Substitutions in a nanobody against a Phycisphaerae nucleotidyltransferase

The target is a nucleotidyltransferase from Phycisphaerae, possibly one domain of the protein: MVKQELTTRLRTAIEHSPYRPSIKSVAVFGSHLHGTAGPDSDIDVLIDFTPEATIGLLEFIEIQEQLTAALGRKVDLLTPQSLSKYFRNQVLHEAQPVYEA

The starting nanobody, numbered sequentially along its chain: QVQLAESGGGLVQPGGSLRLSCSASGGVFNFSIMGWYRQAPGKQRELVASIFRHSNSATNYADSVKGRFTISRDNVEKRVYLEMNNLKPEDTAVYYCNALERFTLYWGQGTQVTVSS

Computed backbone of the complex, before any changes:
Amino acid sequence: MVKQELTTRLRTAIEHSPYRPSIKSVAVFGSHLHGTAGPDSDIDVLIDFTPEATIGLLEFIEIQEQLTAALGRKVDLLTPQSLSKYFRNQVLHEAQPVYEA
Amino acid sequence: QVQLAESGGGLVQPGGSLRLSCSASGGVFNFSIMGWYRQAPGKQRELVASIFRHSNSATNYADSVKGRFTISRDNVEKRVYLEMNNLKPEDTAVYYCNALERFTLYWGQGTQVTVSS
């Protein structure tokens, strides 16, 4: 179970992002989901964009940096399409939703 | 140590076609997202197209190039391509390949595309 403070900070950062209109959903997965993360662990965040979104590498890294600043830890930002199909199914099953448009 | 190198630029007449290629060396080819940006004289660098690693349908295009340009990715050959069709004078720019590996953004040195009659 992901800590409430972390999910609140993440949701707030998304809601205030200039990219919010392009963001369909955001979820947390990995070690922070299971409470096994150390204090210095990266936070694995799954982001899905709307079909209308035009998100290039510069926009993608800007979102990642905004979330990193908001959480005070490095955010490893991933999309469902950046995962292999096996790992993708596992991540989608276990991820905890944080934001939905 | 990762290096990106573009090729395939040149001079072409309006309505013509070019295929840009970007090769990656000096590392493992595992970028989550790769893409093409361009910069025309006196303008800011702008997105042209991007593609995710497992990318059967996960491509993005600038509105100005939709329907004319196609990005594709070959993970075996460690390349990303940009097929440019029906080229217009406003497509004249230096085209840059880029790639993201977790927290590190890599850029190529650019290849010139000139569309002129």

All structures and binding effects here are computed predictions, not experimental measurements.

The first variant is H54S, in the nanobody's CDR2, and its predicted binding is weaker than that of the starting sequence. It trades an imidazole ring for a small hydroxyl side chain. Neither sequence can be placed on the target with confidence, so there are no reliable contacts to explain the difference.

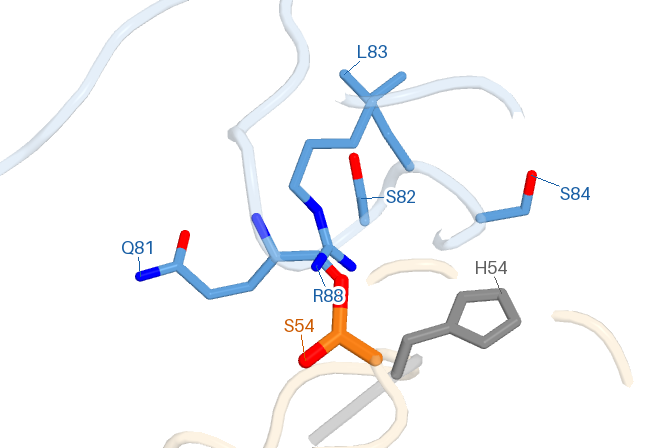
H54S near target Q81, S82 and L83, with the old side chain in gray, the new one in orange and target residues in blue. The close-ups each come from a single predicted structure, whose polar contacts are dashed; the description keeps to bonds found in a majority of the models.

F52L, also in CDR2, lowers predicted affinity. Leucine keeps the position hydrophobic but gives up the broad face of an aromatic ring. The binding mode is uncertain before and after, and F52 stays.

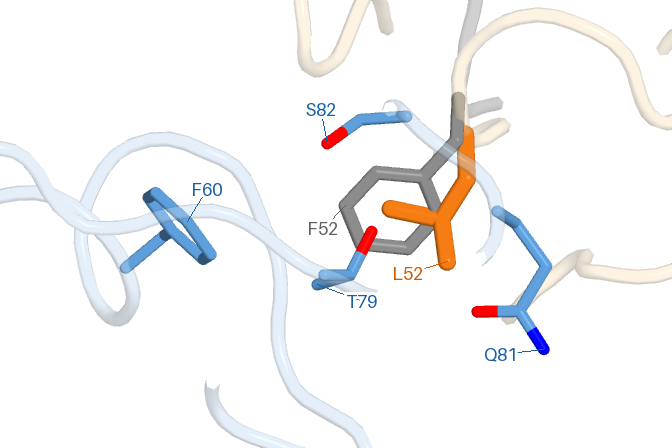
F52L with target F60, T79, Q81 and S82.

I33Y+G35A+S50P is computed to be unfavorable. It enlarges two CDR1 residues and puts a proline, which has no backbone NH, into CDR2. The nanobody still has no dependable position on the target, and the loss cannot be traced to any one substitution.

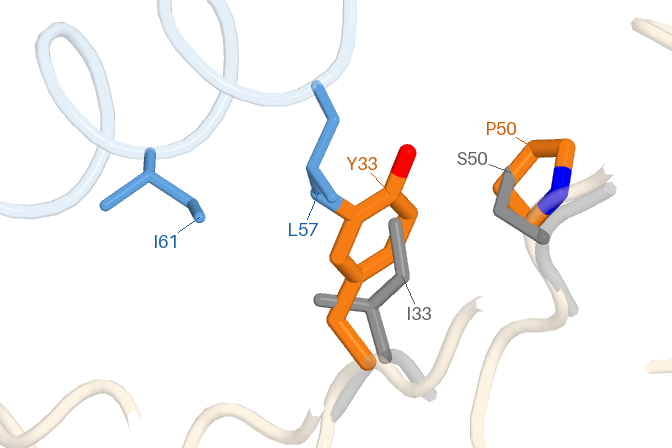
I33Y and S50P near target L57 and I61, with the old binder laid onto the new pose.

With I33Q+S50G+L105I, predicted binding is weaker. This variant makes position 33 polar, removes the hydroxyl at 50 and moves a side-chain branch in CDR3. Its placement is too uncertain to say why it falls behind, and the starting sequence remains the parent sequence.

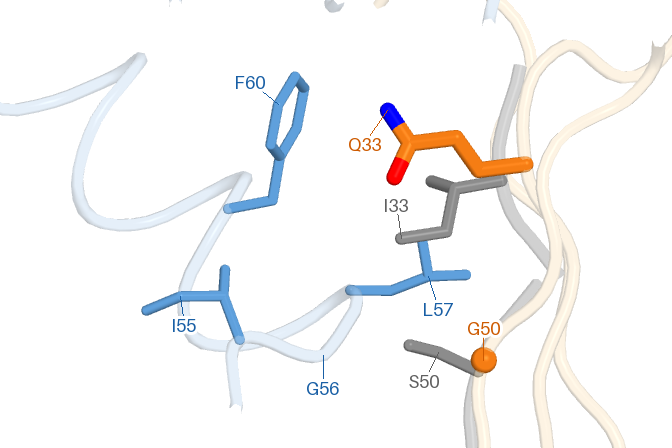
I33Q and S50G with target I55, G56, L57 and F60.

R53G, in CDR2, makes predicted binding much stronger. For the first time the nanobody settles into a well-defined pose, with its I33 against target L57 and F60 and its F103 against target Q64, K74, V75 and D76. G53 itself only grazes target Q81 and S82, so the gain probably comes from what is removed. A long, charged arginine may obstruct the approach, or the loop may need a backbone shape that glycine adopts easily. This variant becomes the parent sequence.

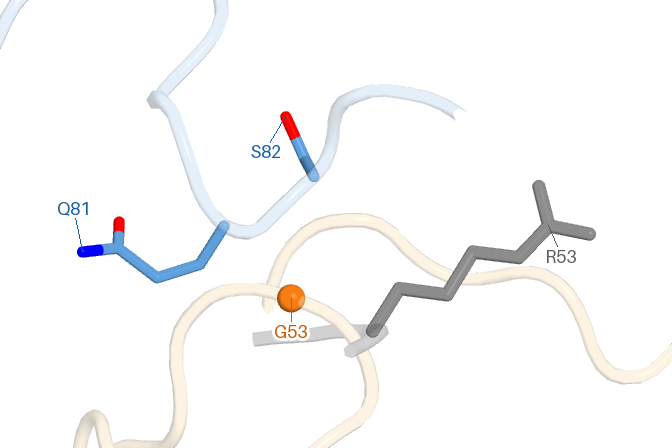
R53G beside target Q81 and S82.

Predicted affinity is far lower for I33W, in CDR1. The isoleucine rests on L57 and F60, hydrophobic residues of a target helix, whereas with tryptophan the complex no longer has a reliable arrangement. The indole is hydrophobic too, but is probably too bulky for this space.

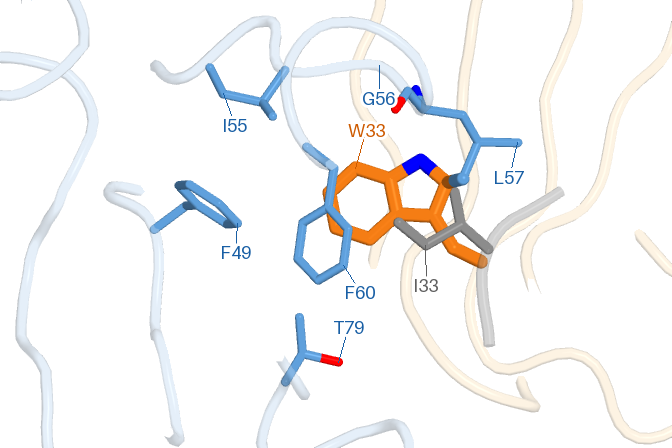
I33W among target F49, I55, G56, L57, F60 and T79.

G53Q+F103I+L105W is computed to be highly unfavorable. In the parent sequence, F103 lies against target Q64 and K74 through D76, and L105 against target L57 and I61. The variant takes away the ring at 103, greatly enlarges 105 and restores a side chain at 53. The defined pose disappears, and any of the three could be responsible.

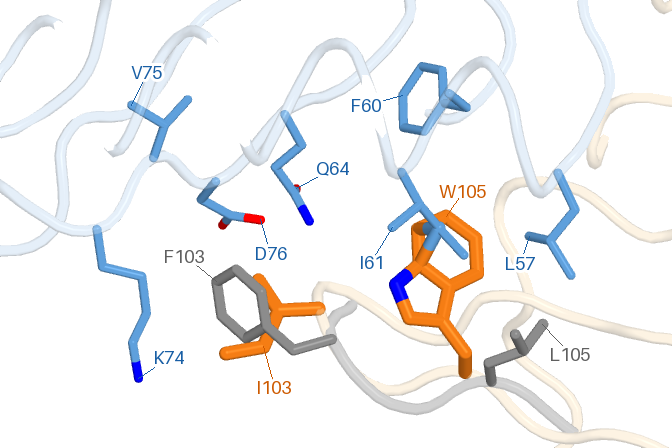
F103I and L105W with target L57, F60, I61, Q64, K74, V75 and D76.

For I33L, predicted binding is stronger. Leucine meets the same target residues as isoleucine, L57 and F60, and the new contacts appear in CDR2. There the nanobody's F52 now packs against target G56 and F60 and makes a backbone hydrogen bond with target T79. Moving the branch one carbon away from the backbone may let the neighboring loop seat more closely without adding bulk. L33 joins G53 in the parent sequence.

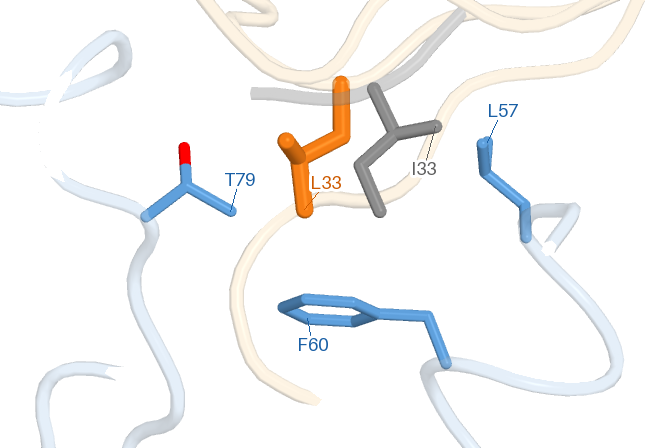
I33L with target L57, F60 and T79.

G35S+F52L+G53V gives much weaker predicted binding. Before the change, the ring of F52 sits among target F49, I55, G56, F60 and T79, while the nanobody's G35 just reaches target L57. Afterward there is no trustworthy pose. Shrinking a well-packed ring and filling two glycine sites are all plausible costs, but this variant does not separate them.

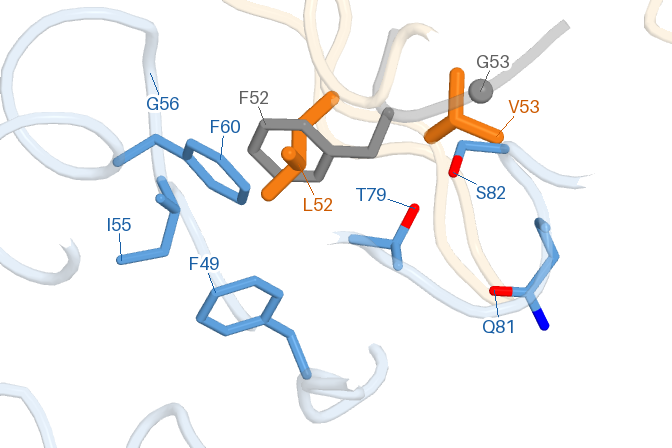
F52L and G53V with target F49, I55, G56, F60, T79, Q81 and S82.

F103Y, in CDR3, leaves predicted affinity about the same. The added hydroxyl forms a hydrogen bond with target D42, and the ring stays against target Q64 and K74. However, it loses target V75, and the nanobody's F52 loses target F60. The new bond may only offset those losses and the cost of stripping water from polar groups. F103 is kept.

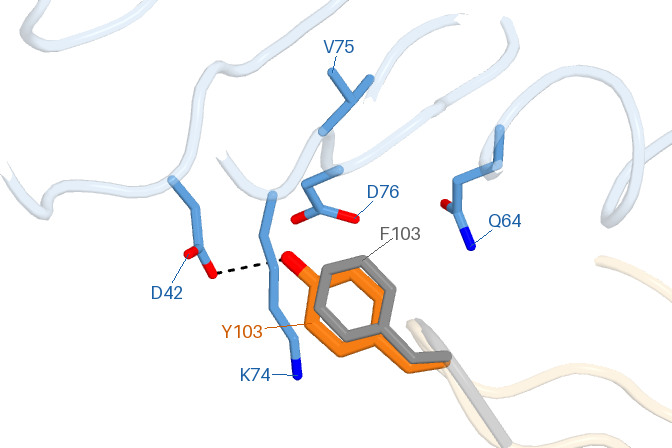
F103Y with target D42, Q64, K74, V75 and D76.

G53K+F103Y+L105V is computed to be very unfavorable. Y103 again bonds to target D42, V105 meets target L57 and I61 where leucine met L57 and L58, and K53 only skims target Q81 and S82. Elsewhere, the nanobody's H54 gains target L83, but its S32 leaves target S82 and its framework L47 leaves target T54 and I55. Since F103Y alone is neutral, the lysine or the valine is the likelier cause.

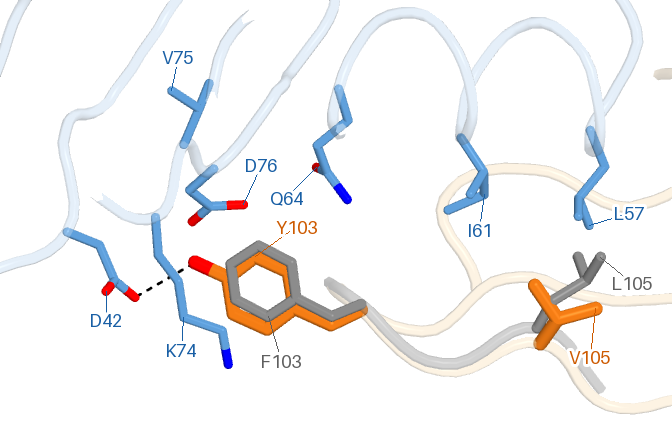
F103Y and L105V with target D42, L57, I61, Q64, K74, V75 and D76.

With G35R+S50A+G53A, predicted affinity is far lower, and the nanobody can no longer be confidently positioned. S50 had donated a hydrogen bond to the backbone of target I55, which alanine's side chain cannot do. Arginine puts a large charged group where G35 lay close to the hydrophobic target L57, and position 53 gains a methyl. Each could hurt, and their shares are unknown.

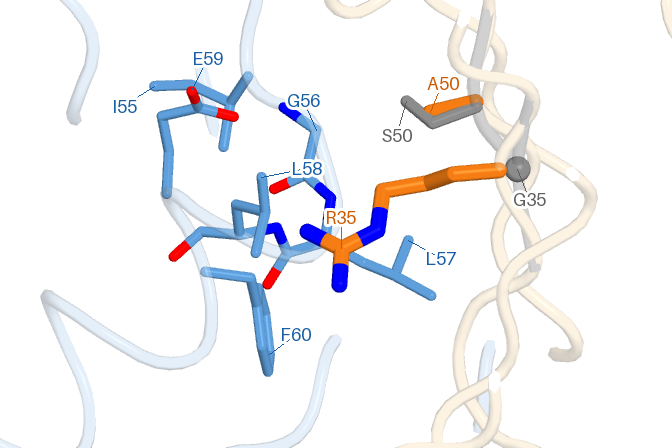
G35R and S50A near target I55, G56, L57, L58, E59 and F60, with the variant laid onto the earlier design's pose.

S32N+A58G+L105P raises predicted affinity. In CDR1, N32 keeps the serine's contact with target S82, and in CDR2, G58 touches target Q81 more lightly than alanine did. In CDR3, P105 lies against target L57 and I61 instead of L57 and L58, and the nanobody's W107 gains target L57. Proline offers a compact nonpolar surface and may stiffen the loop, though the benefit cannot be assigned to it alone. The gain comes even though F52 loses target G56 and its bond to T79, and H54 loses a backbone hydrogen bond with target Q81. All three substitutions enter the parent sequence.

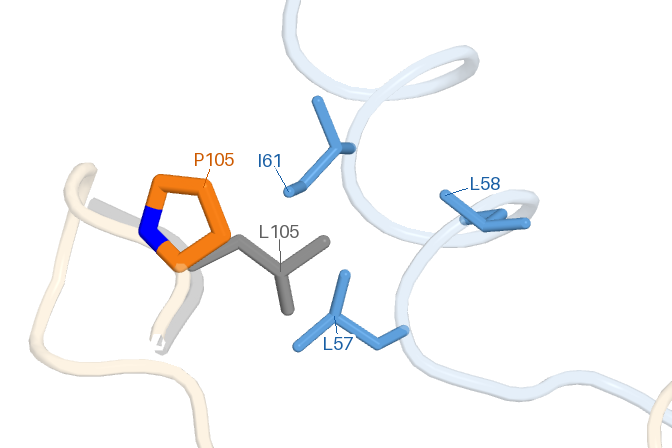
L105P against target L57, L58 and I61.

Predicted binding is much weaker for G53V+F103Y+Y106L. V53 packs against target S82, which glycine only brushed, Y103 bonds to target D42, and L106 remains as marginal to target L57 as the tyrosine was. Meanwhile, the nanobody's L47 and F52 come away from target I55, and its N60 loses a hydrogen bond to that residue's backbone. The valine may be levering CDR2 out of place, although Y106L could also contribute.

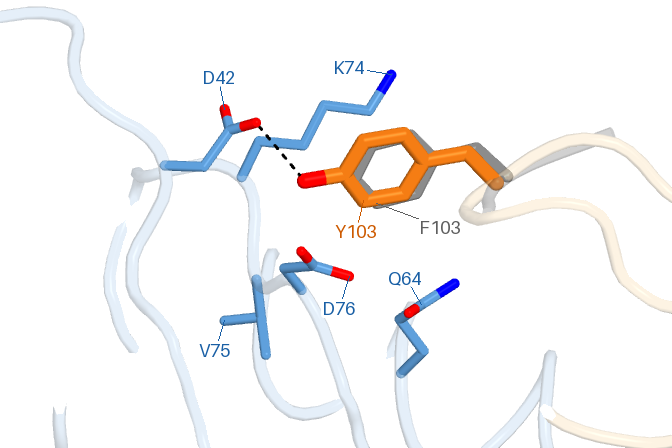
F103Y beside target D42, Q64, K74, V75 and D76.

F103Y alone, now on the parent sequence containing P105, makes no appreciable difference to predicted binding. The ring keeps the phenylalanine's contacts and adds packing and a hydrogen bond with target D42, while the nanobody's Y37 gains packing against target L57. This partly polar site seems to accept either ring, and the additional contacts are not enough to displace F103.

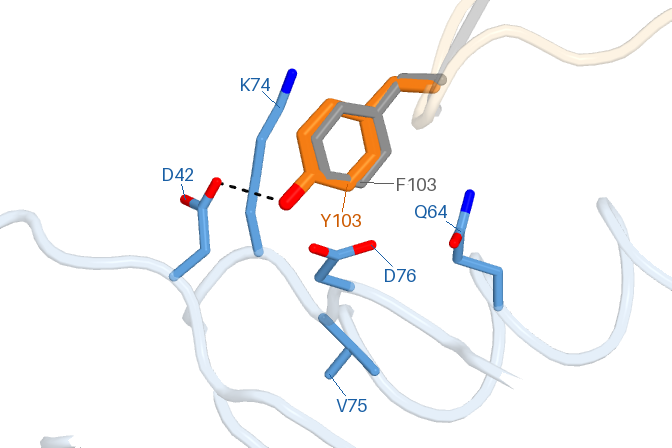
F103Y and the surrounding target residues D42, Q64, K74, V75 and D76.

G53M is computed to be strongly unfavorable. Glycine lightly touched target Q81 and S82, but methionine finds no consistent partner. The nanobody's L33, H54 and S55 pick up contacts with target G56, S82 and Q81 respectively, while its F52 and N60 lose their hold on target I55. This single substitution shows that even a flexible, uncharged side chain is costly here in the predictions. It suggests that the other variants replacing G53 suffer at least partly for the same reason, a need for close approach or for glycine's backbone freedom.

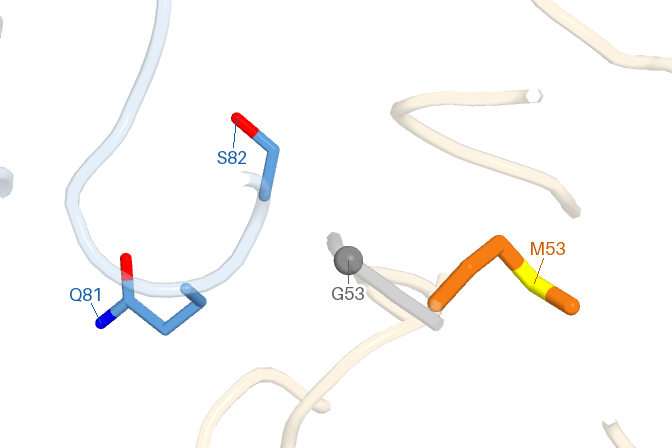
G53M near target Q81 and S82.

With S57D, in CDR2, predicted affinity is essentially unchanged. Neither serine nor aspartate makes a lasting contact with the target, so the added negative charge probably stays in solvent. The substitution is not carried forward.

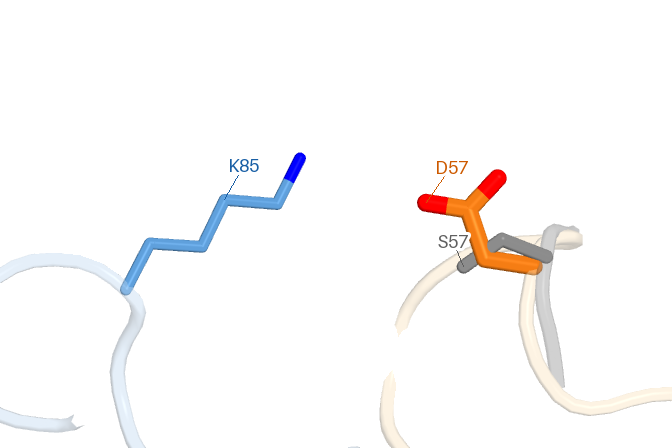
S57D with target K85.

T104D is likewise computed to be neutral. Although it lies between F103 and P105 in CDR3, neither the old nor the new residue holds a contact with the target. The side chain presumably points away from the interface, and T104 stays.

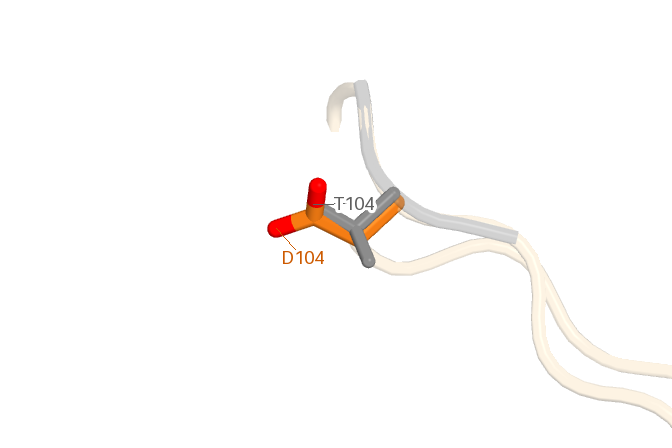
T104D, with no target residue close enough to be drawn.

For V28S+H54D+F103Y, predicted binding is about level with the parent sequence. Position 28 in CDR1 stays clear of the target, and D54 grazes target Q81 just as histidine did. Y103 makes its usual bond to target D42, while the nanobody's N32 loses target S82. The small changes at the interface are consistent with little net effect, and none is retained.

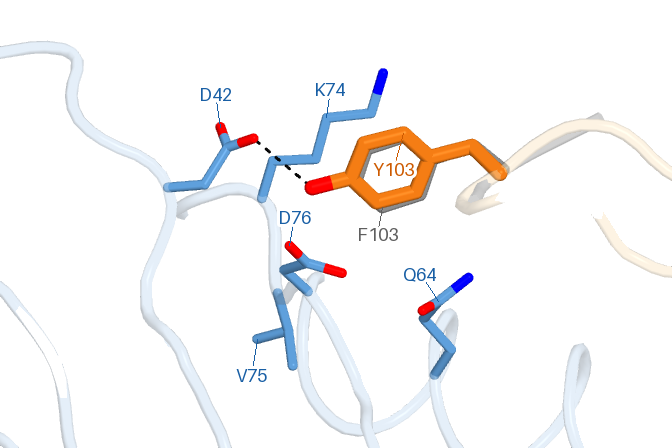
F103Y near target D42, Q64, K74, V75 and D76.

The best design overall carries S32N+I33L+R53G+A58G+L105P, with a confidently modelled interface and much stronger predicted binding than the starting nanobody: QVQLAESGGGLVQPGGSLRLSCSASGGVFNFNLMGWYRQAPGKQRELVASIFGHSNSGTNYADSVKGRFTISRDNVEKRVYLEMNNLKPEDTAVYYCNALERFTPYWGQGTQVTVSS

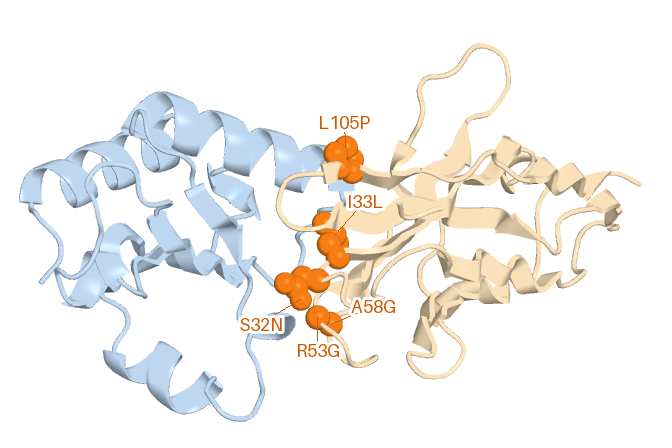
The whole final complex, with the target in pale blue, the nanobody in pale orange and side chains that differ from the start as orange spheres.

The predictions favor a binder that covers the target's hydrophobic L57, L58, F60 and I61 with closely fitting nonpolar side chains. Here the nanobody supplies L33, L100, P105 and W107, and its F52 extends the packing to target F49, I55 and T79. At position 33, leucine is preferred to isoleucine, and tryptophan is strongly disfavored.

Polar groups secure the edges of that patch. The nanobody's S50 and N60 bond to the backbone of target I55, next to the packing from its L47, and its Y37 bonds to target E59 and the backbone of L57 and L58. In CDR3, R102 forms salt bridges with target D42 and D76, while either phenylalanine or tyrosine at 103 fits against target Q64 and K74 through D76. Of these supporting residues, L47, N60, Y37 and R102 are never substituted, so their roles rest on the modelled structure alone.

Above all, the predictions favor glycine at nanobody position 53, facing target Q81 and S82. Every variant that restores a side chain there has far lower predicted affinity, and those that fill G35 or shrink F52 also fare poorly, though on less direct evidence. An extra hydrogen bond to target D42, or a negative charge at nanobody position 57 or 104, brings no clear predicted gain.